Student: How does a binder grip a helix of exposed leucines and valines while also satisfying the polar groups around it? That is the problem posed by this site on a carrier domain-containing protein from Cystobacterineae, and the binder is a nanobody.

Target: MELNERIGKALRAAGMEDVPRSTSEPLAAYGMDSLLMVLSVAALEKEFSLRISGHEFSESSFESLDTLARWLRRLGAT

Starting nanobody: QVQLQESGGGLVQAGGSLRLSCVASGRSISDDTMVWFRQAPGKERKFVAAIMGSKTRYAESVKGRFTISRDNAKNTVHLQMNSLKPEDTAVYYCHSIDLETLRQYWGKGTQVTVSS

Structure prediction before any mutation:
Amino acid sequence: MELNERIGKALRAAGMEDVPRSTSEPLAAYGMDSLLMVLSVAALEKEFSLRISGHEFSESSFESLDTLARWLRRLGAT
Amino acid sequence: QVQLQESGGGLVQAGGSLRLSCVASGRSISDDTMVWFRQAPGKERKFVAAIMGSKTRYAESVKGRFTISRDNAKNTVHLQMNSLKPEDTAVYYCHSIDLETLRQYWGKGTQVTVSS
Repeated sequence: MELNERIGKALRAAGMEDVPRSTSEPLAAYGMDSLLMVLSVAALEKEFSLRISGHEFSESSFESLDTLARWLRRLGAT
Repeated sequence: QVQLQESGGGLVQAGGSLRLSCVASGRSISDDTMVWFRQAPGKERKFVAAIMGSKTRYAESVKGRFTISRDNAKNTVHLQMNSLKPEDTAVYYCHSIDLETLRQYWGKGTQVTVSS
């Protein structure tokens, strides 16, 4: 399963019901805010079997699917 | 040890109401993001509602019918469920996310059954 597909699955599980198909679109246009970011981190930890500490969290990582994928790869997601 | 304990589930007729409670022990939830999820038999666990400070978020399927609220003095989060439908039948889970560490805690769940 492709990384972006798994990210989309996690974002839907976190409550983003309309996940963008273009990986460069701003997630803010799809309802990404501080609450949804927290929910998304929890869902991403479950999907990728990662532990994401508070100091690793960055709001800029949630700008698009592209930025989120790059961030997750740095944390060891495959 | 952190524990979340749900209560208030049961059997109710369609159109009825239930109020779920989740009491936390072992830590204060006043600064947490608190979440309700539900899981119907044979399906994946799905988001229902969340609260963080004054911000709330609801799944589209429950907007206008369900209300999440928090009582920090009792270390408790509630889900008021009105206008219940058979498709609301599920085990409802309380979930806590520590905003400083991003650690997560889960309750054991409470069964809600809505008959037609």

Tutor: Every structure and every effect on binding here is a computer prediction, not a measurement. Numbering runs sequentially along each chain, without an antibody scheme, and residues belong to the nanobody unless assigned to the target.

Student: Thr33 in CDR1 rests against target Val38. Would the T33G variant bind more weakly than the starting design, or more strongly?

Tutor: More weakly, the prediction says. Gly33 makes no lasting contact, and framework Phe47 loses target Ala14. Removing the side chain probably leaves Val38 less well covered.

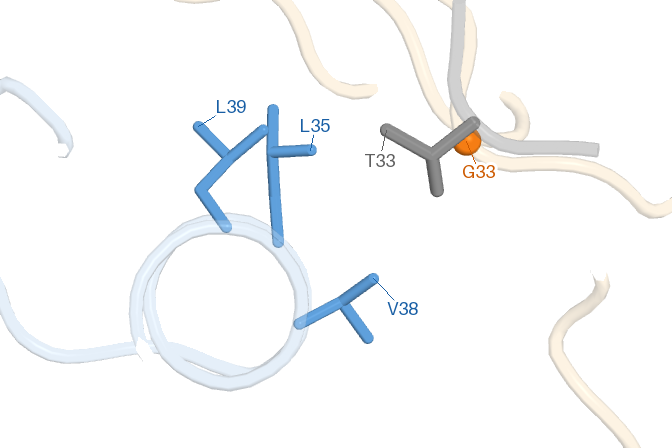
T33G beside target Leu35, Val38 and Leu39, with the old side chain gray, the new residue orange and the target's residues blue. Throughout, dashed lines are the polar contacts of just the one model drawn; a bond that most other predictions lack is treated as absent in the text.

Student: Lys55 in CDR2 hydrogen-bonds to target Ser34. Any binding benefit from K55D?

Tutor: None. It's a large predicted liability, leaving no dependable binding arrangement. Aspartate is shorter, oppositely charged and unable to donate that bond, any of which could matter.

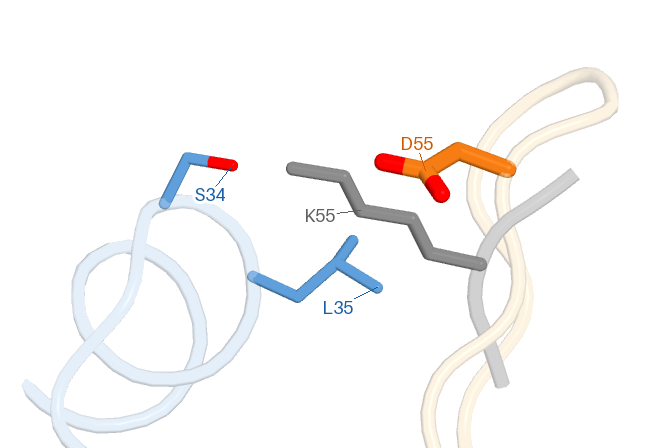
K55D near target Ser34 and Leu35.

Student: In CDR2, Thr56 grazes target Leu35, while Arg57 hydrogen-bonds to the backbone of target Gly15 and lies against target Leu36. Does the variant with T56L and R57N outperform the current lead, still the starting design?

Tutor: No, it is predicted to underperform badly, and it can't be placed reliably on the target. Asparagine may be too short to replace arginine's contacts, but the two swaps can't be judged separately.

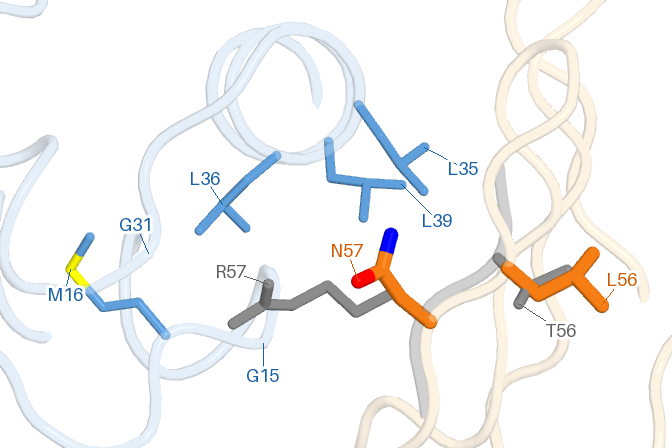
T56L and R57N, laid onto the earlier design's pose, near target Gly15, Leu35 and Leu36.

Student: In CDR3, Leu99 touches target Val38, and Arg103 sits near the similarly charged target Arg51. Could you tell me whether the variant with L99F and R103W loses or gains affinity?

Tutor: It loses predicted affinity. Trp103 settles against target Arg51 and Lys55 meets target Leu35, but Phe99 holds no steady contact. Val35 also loses target Leu39, and Phe47 loses target Ala14 and Gly15. The lost packing seems to outweigh any relief of charge repulsion.

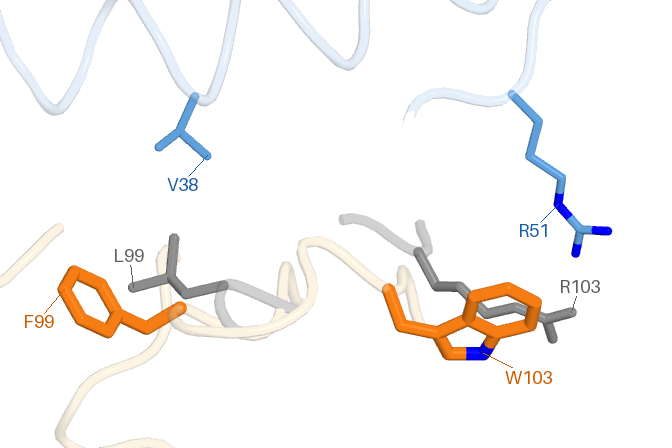
L99F and R103W with target Val38 and Arg51.

Student: Leu102 in CDR3 lies against target Gly54 and Phe57. How would you classify the effect of L102M on affinity: enhancing, neutral or detrimental?

Tutor: Enhancing, as modelled, so this variant becomes the current lead. Met102 keeps target Phe57 and trades Gly54 for target Val41, while Lys55 picks up target Leu35. A flexible, unbranched side chain plausibly reaches further into this hydrophobic patch.

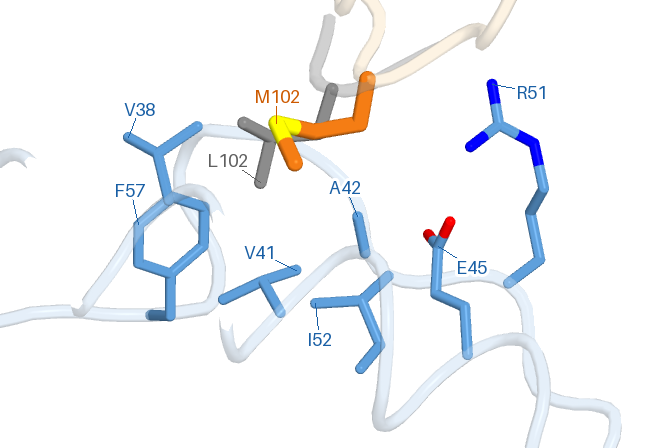
L102M among target Val38, Val41, Ala42 and Phe57.

Student: Ile97 in CDR3 now contacts target Val38 and Ala42. Frankly, is I97G bad news for binding?

Tutor: Yes, predicted binding suffers severely, and no trustworthy complex emerges. Glycine removes the hydrophobic side chain facing the helix and may also loosen the loop.

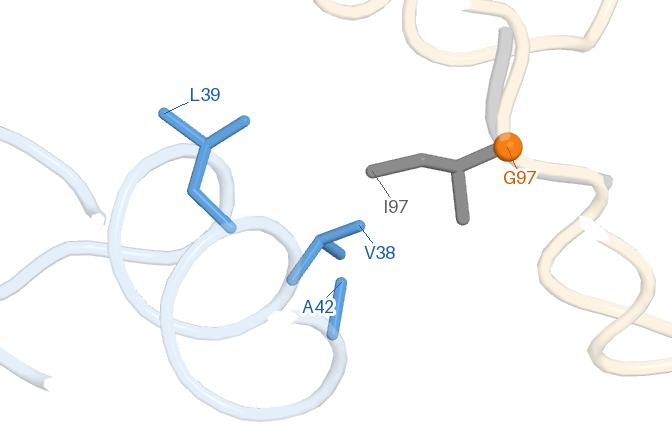
I97G, laid onto the earlier design's pose, by target Val38, Leu39 and Ala42.

Student: Lys55 bonds to target Ser34 and leans on target Leu35. Would the K55L variant bind more weakly than the current lead, or more strongly?

Tutor: Far more weakly, by prediction, with its placement uncertain. Leucine could offer packing but no side-chain hydrogen bond. Together with K55D, this suggests that the position needs lysine's long reach and donor group.

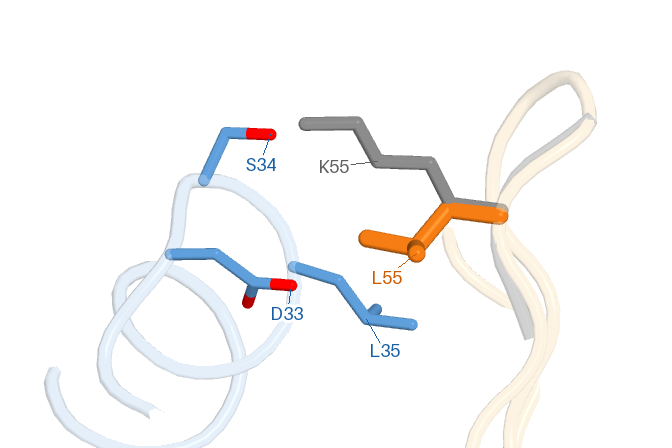
K55L, laid onto the earlier design's pose, by target Asp33, Ser34 and Leu35.

Student: Thr101 in CDR3 only brushes target Arg51. Is there any binding benefit from T101W?

Tutor: None; it is computed to be a liability. Trp101 merely skims target Ile52, Ser53 and Gly54, so the large ring gains little packing. The contacts don't explain why it does harm.

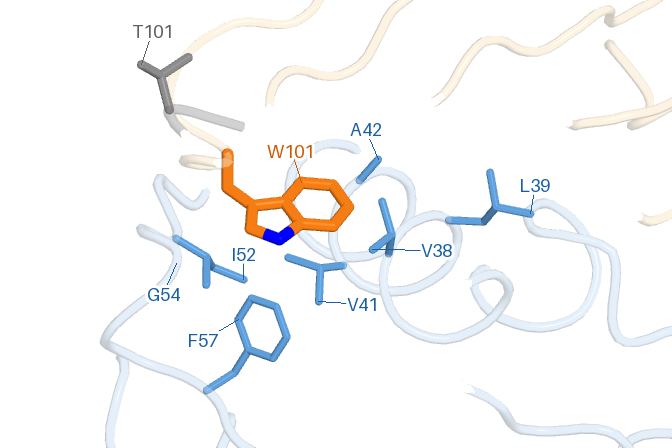
T101W with target Ile52, Gly54 and Phe57.

Student: Met52 in CDR2 covers target Ser34 and Leu35, and Thr56 just reaches that same leucine. Does the variant with M52D and T56L outperform the current lead at binding?

Tutor: No, it is expected to fall far short. Asp52 retains only target Leu35, which Leu56 still just grazes. Val35 loses target Leu39, and Ile97 loses target Ala42. Putting a carboxylate against leucine probably costs hydration without supplying a polar partner, though T56L may contribute too.

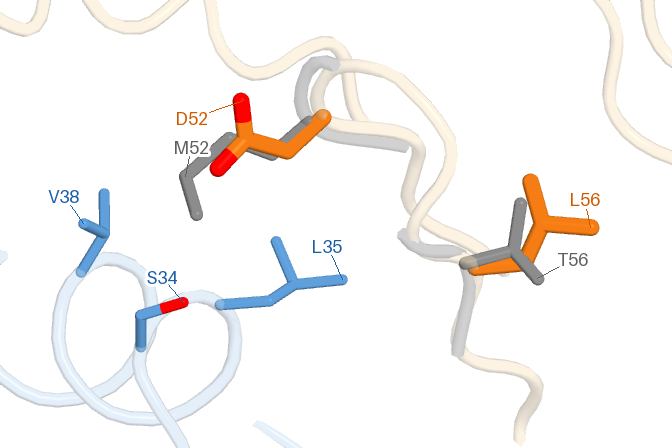
M52D and T56L near target Ser34, Leu35 and Val38.

Student: In the current lead, Arg57 bonds to the backbones of target Gly15 and Gly31 and touches target Leu36. Arg103 remains near target Arg51. Does a variant with R57K and R103S lose or gain affinity?

Tutor: It loses a great deal of predicted affinity. Lys57 touches target Gly15 and Leu36 but makes neither bond, and Ser103 has no stable contact. Val35 loses target Leu39, and Lys55 loses target Leu35. Arginine's broad tip can donate several hydrogen bonds, so positive charge alone may not suffice, although the paired swap clouds that inference.

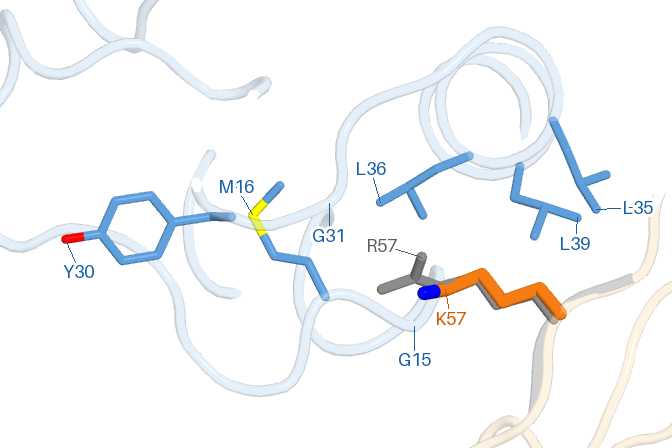
R57K near target Gly15, Gly31 and Leu36.

Student: Take R57I alone, replacing the arginine that bridges those two target glycines and touches target Leu36. Is it enhancing, neutral or detrimental?

Tutor: Strongly detrimental in the prediction, with no credible docking arrangement. This isolates position 57, and suggests that a hydrophobic side chain can't make up for the backbone bonds.

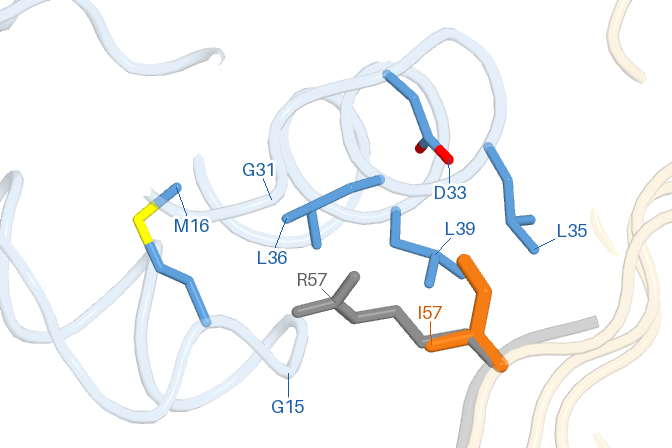
R57I, laid onto the earlier design's pose, near target Gly15, Gly31 and Leu36.

Student: R57L replaces the same arginine, with the same contacts, by a differently branched side chain. Put bluntly, is that bad news?

Tutor: Yes, modelled binding suffers greatly. The nanobody adopts a different pose, with Leu57 against target Val41 and Phe57. Arginine's bonds probably help set the orientation, and new hydrophobic contacts need not mean a better interface.

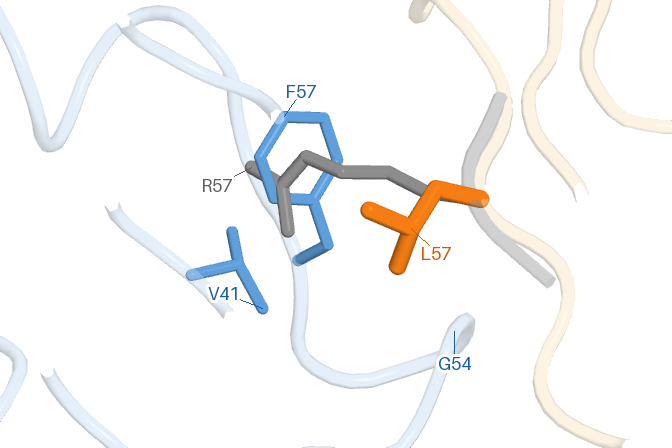
R57L, with the old binder laid onto the new pose, near target Val41, Gly54 and Phe57.

Student: Val35 in CDR1 meets target Leu39, while Arg57 holds target Gly15, Gly31 and Leu36. Would a variant with V35I and R57S bind more weakly or more strongly?

Tutor: Much more weakly, it is predicted, and no convincing complex forms. V35I can't be judged separately, but the result fits every other variant that gives up Arg57.

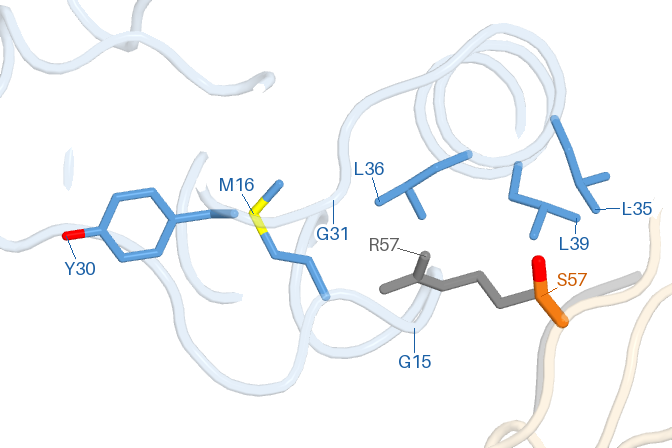
R57S, laid onto the earlier design's pose, near target Gly15, Gly31, Leu36 and Leu39.

Student: Thr33 touches target Val38, and Asp98 in CDR3 has no consistent target contact. Any binding benefit from T33V with D98E?

Tutor: Yes, a predicted benefit, and both swaps join L102M in the current lead. Val33 contacts target Leu35 as well as Val38, while Glu98 still has no steady partner. Glu100 gains a backbone-to-backbone hydrogen bond with target Gly54, and Met102 takes over target Ala42 from Ile97. Lys55 loses target Leu35, and Arg103 no longer sits close to target Arg51.

Valine replaces threonine's hydroxyl with a methyl, which should suit this greasy surface, and Glu98 might reshape the loop. Neither swap can claim the gain alone.

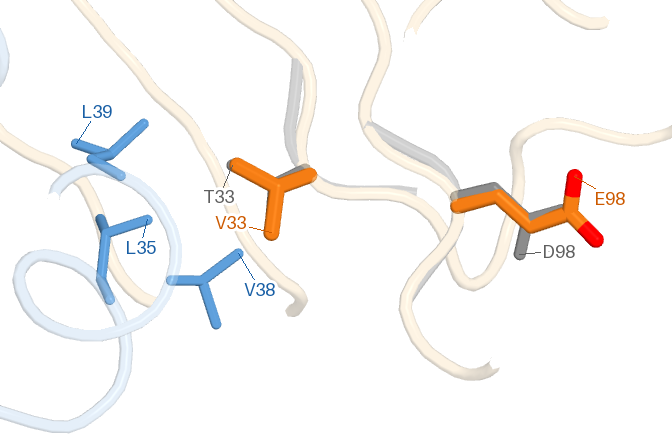
T33V and D98E with target Leu35, Val38 and Leu39.

Student: Leu99 rests on target Val38, and Glu100 has that backbone bond to target Gly54. Does the variant with L99W and E100F outperform the current lead?

Tutor: No, it underperforms in the prediction. Trp99 keeps target Val38 and adds target Phe57, and Phe100 preserves the backbone bond. These contacts don't account for the decline.

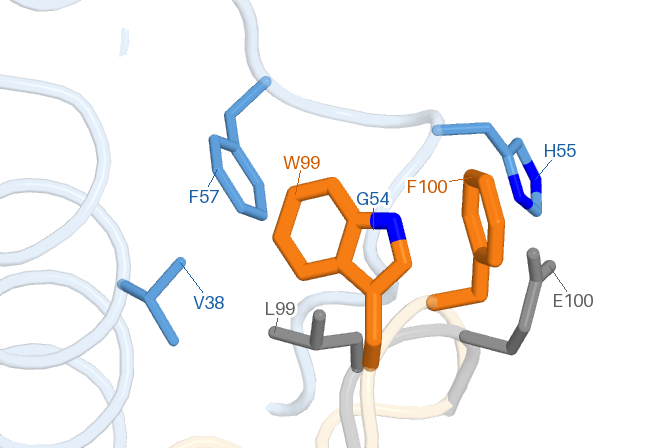
L99W and E100F near target Val38, Gly54, His55 and Phe57.

Student: Ile97 still presses on target Val38. Can you tell me whether the I97A variant loses or gains affinity?

Tutor: It loses heavily in computed affinity, and its position on the target becomes unreliable. Alanine lacks glycine's unusual flexibility, so missing hydrophobic bulk is the simpler explanation for both swaps here.

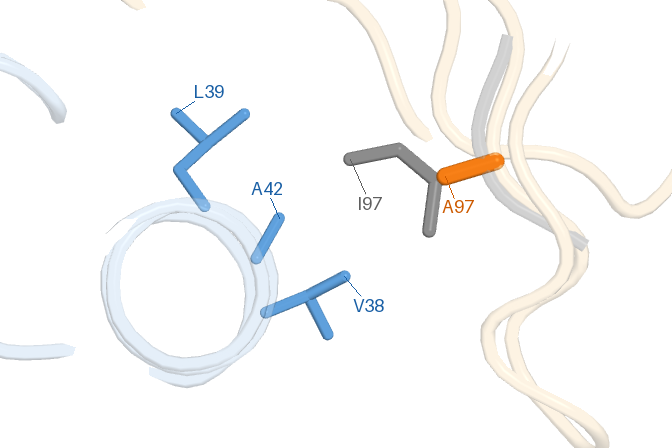
I97A, laid onto the earlier design's pose, by target Val38, Leu39 and Ala42.

Student: Met102 now nestles among target Val38, Val41, Ala42, Ile52, Ser53 and Phe57. Would you class M102W as enhancing, neutral or detrimental?

Tutor: Sharply detrimental, as modelled. Trp102 contacts target Val38, Val41, Ala42, Glu45 and Phe57, and hydrogen-bonds to target Glu45 and the backbone of target Ile52. Yet Val33 loses target Leu35, and Glu100 loses its bond to target Gly54. The rigid ring probably makes room for itself at the expense of contacts elsewhere.

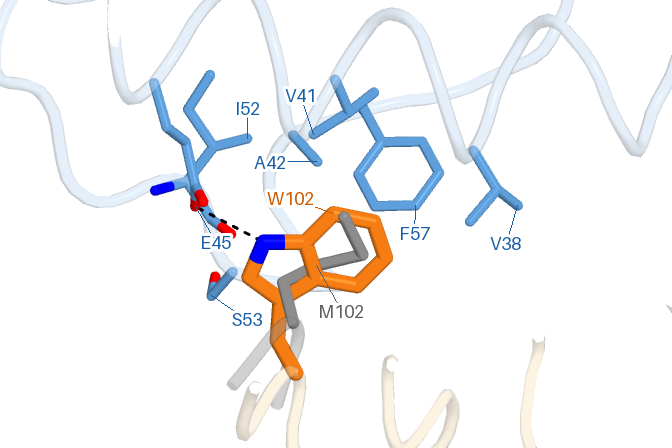
M102W among target Val38, Val41, Glu45, Ile52 and Phe57.

Student: Which design comes out best overall?

Tutor: The one carrying T33V, D98E and L102M. It is predicted to bind far better than the start, with a confidently modelled interface.

Final nanobody: QVQLQESGGGLVQAGGSLRLSCVASGRSISDDVMVWFRQAPGKERKFVAAIMGSKTRYAESVKGRFTISRDNAKNTVHLQMNSLKPEDTAVYYCHSIELETMRQYWGKGTQVTVSS

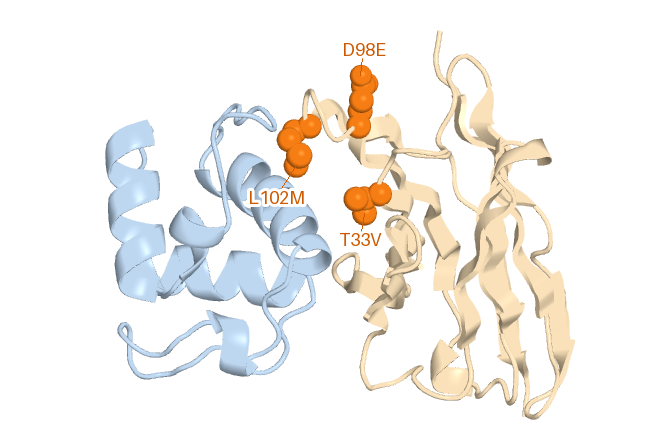
The whole final complex, with the target pale blue, the nanobody pale orange and the side chains changed by T33V, D98E and L102M as orange spheres.

Student: So what does this target want from a binder?

Tutor: The predictions favor moderately sized hydrophobic side chains over target Leu35 and Val38, supplied by Val33, Met52, Ile97 and Leu99, with Phe47 and Ala50 covering target Leu39. At position 102, beside target Val41 and Phe57, they prefer flexible methionine to leucine or tryptophan.

Around that core, they favor long hydrogen-bond donors: Lys55 for target Ser34, and Arg57 for the backbone of target Gly15. The modelled interface also has Gln104 bonding to target Glu45, and backbone bonds from Glu60 and Glu100 to target Glu17 and Gly54 respectively.

They argue against replacing Lys55 or Arg57, shrinking Ile97, or stripping the side chain from position 33. A negative charge at 52 looks risky, though it appears only in a paired swap. Added bulk is no shortcut either, since every variant that puts new aromatic rings into CDR3 is predicted to bind worse.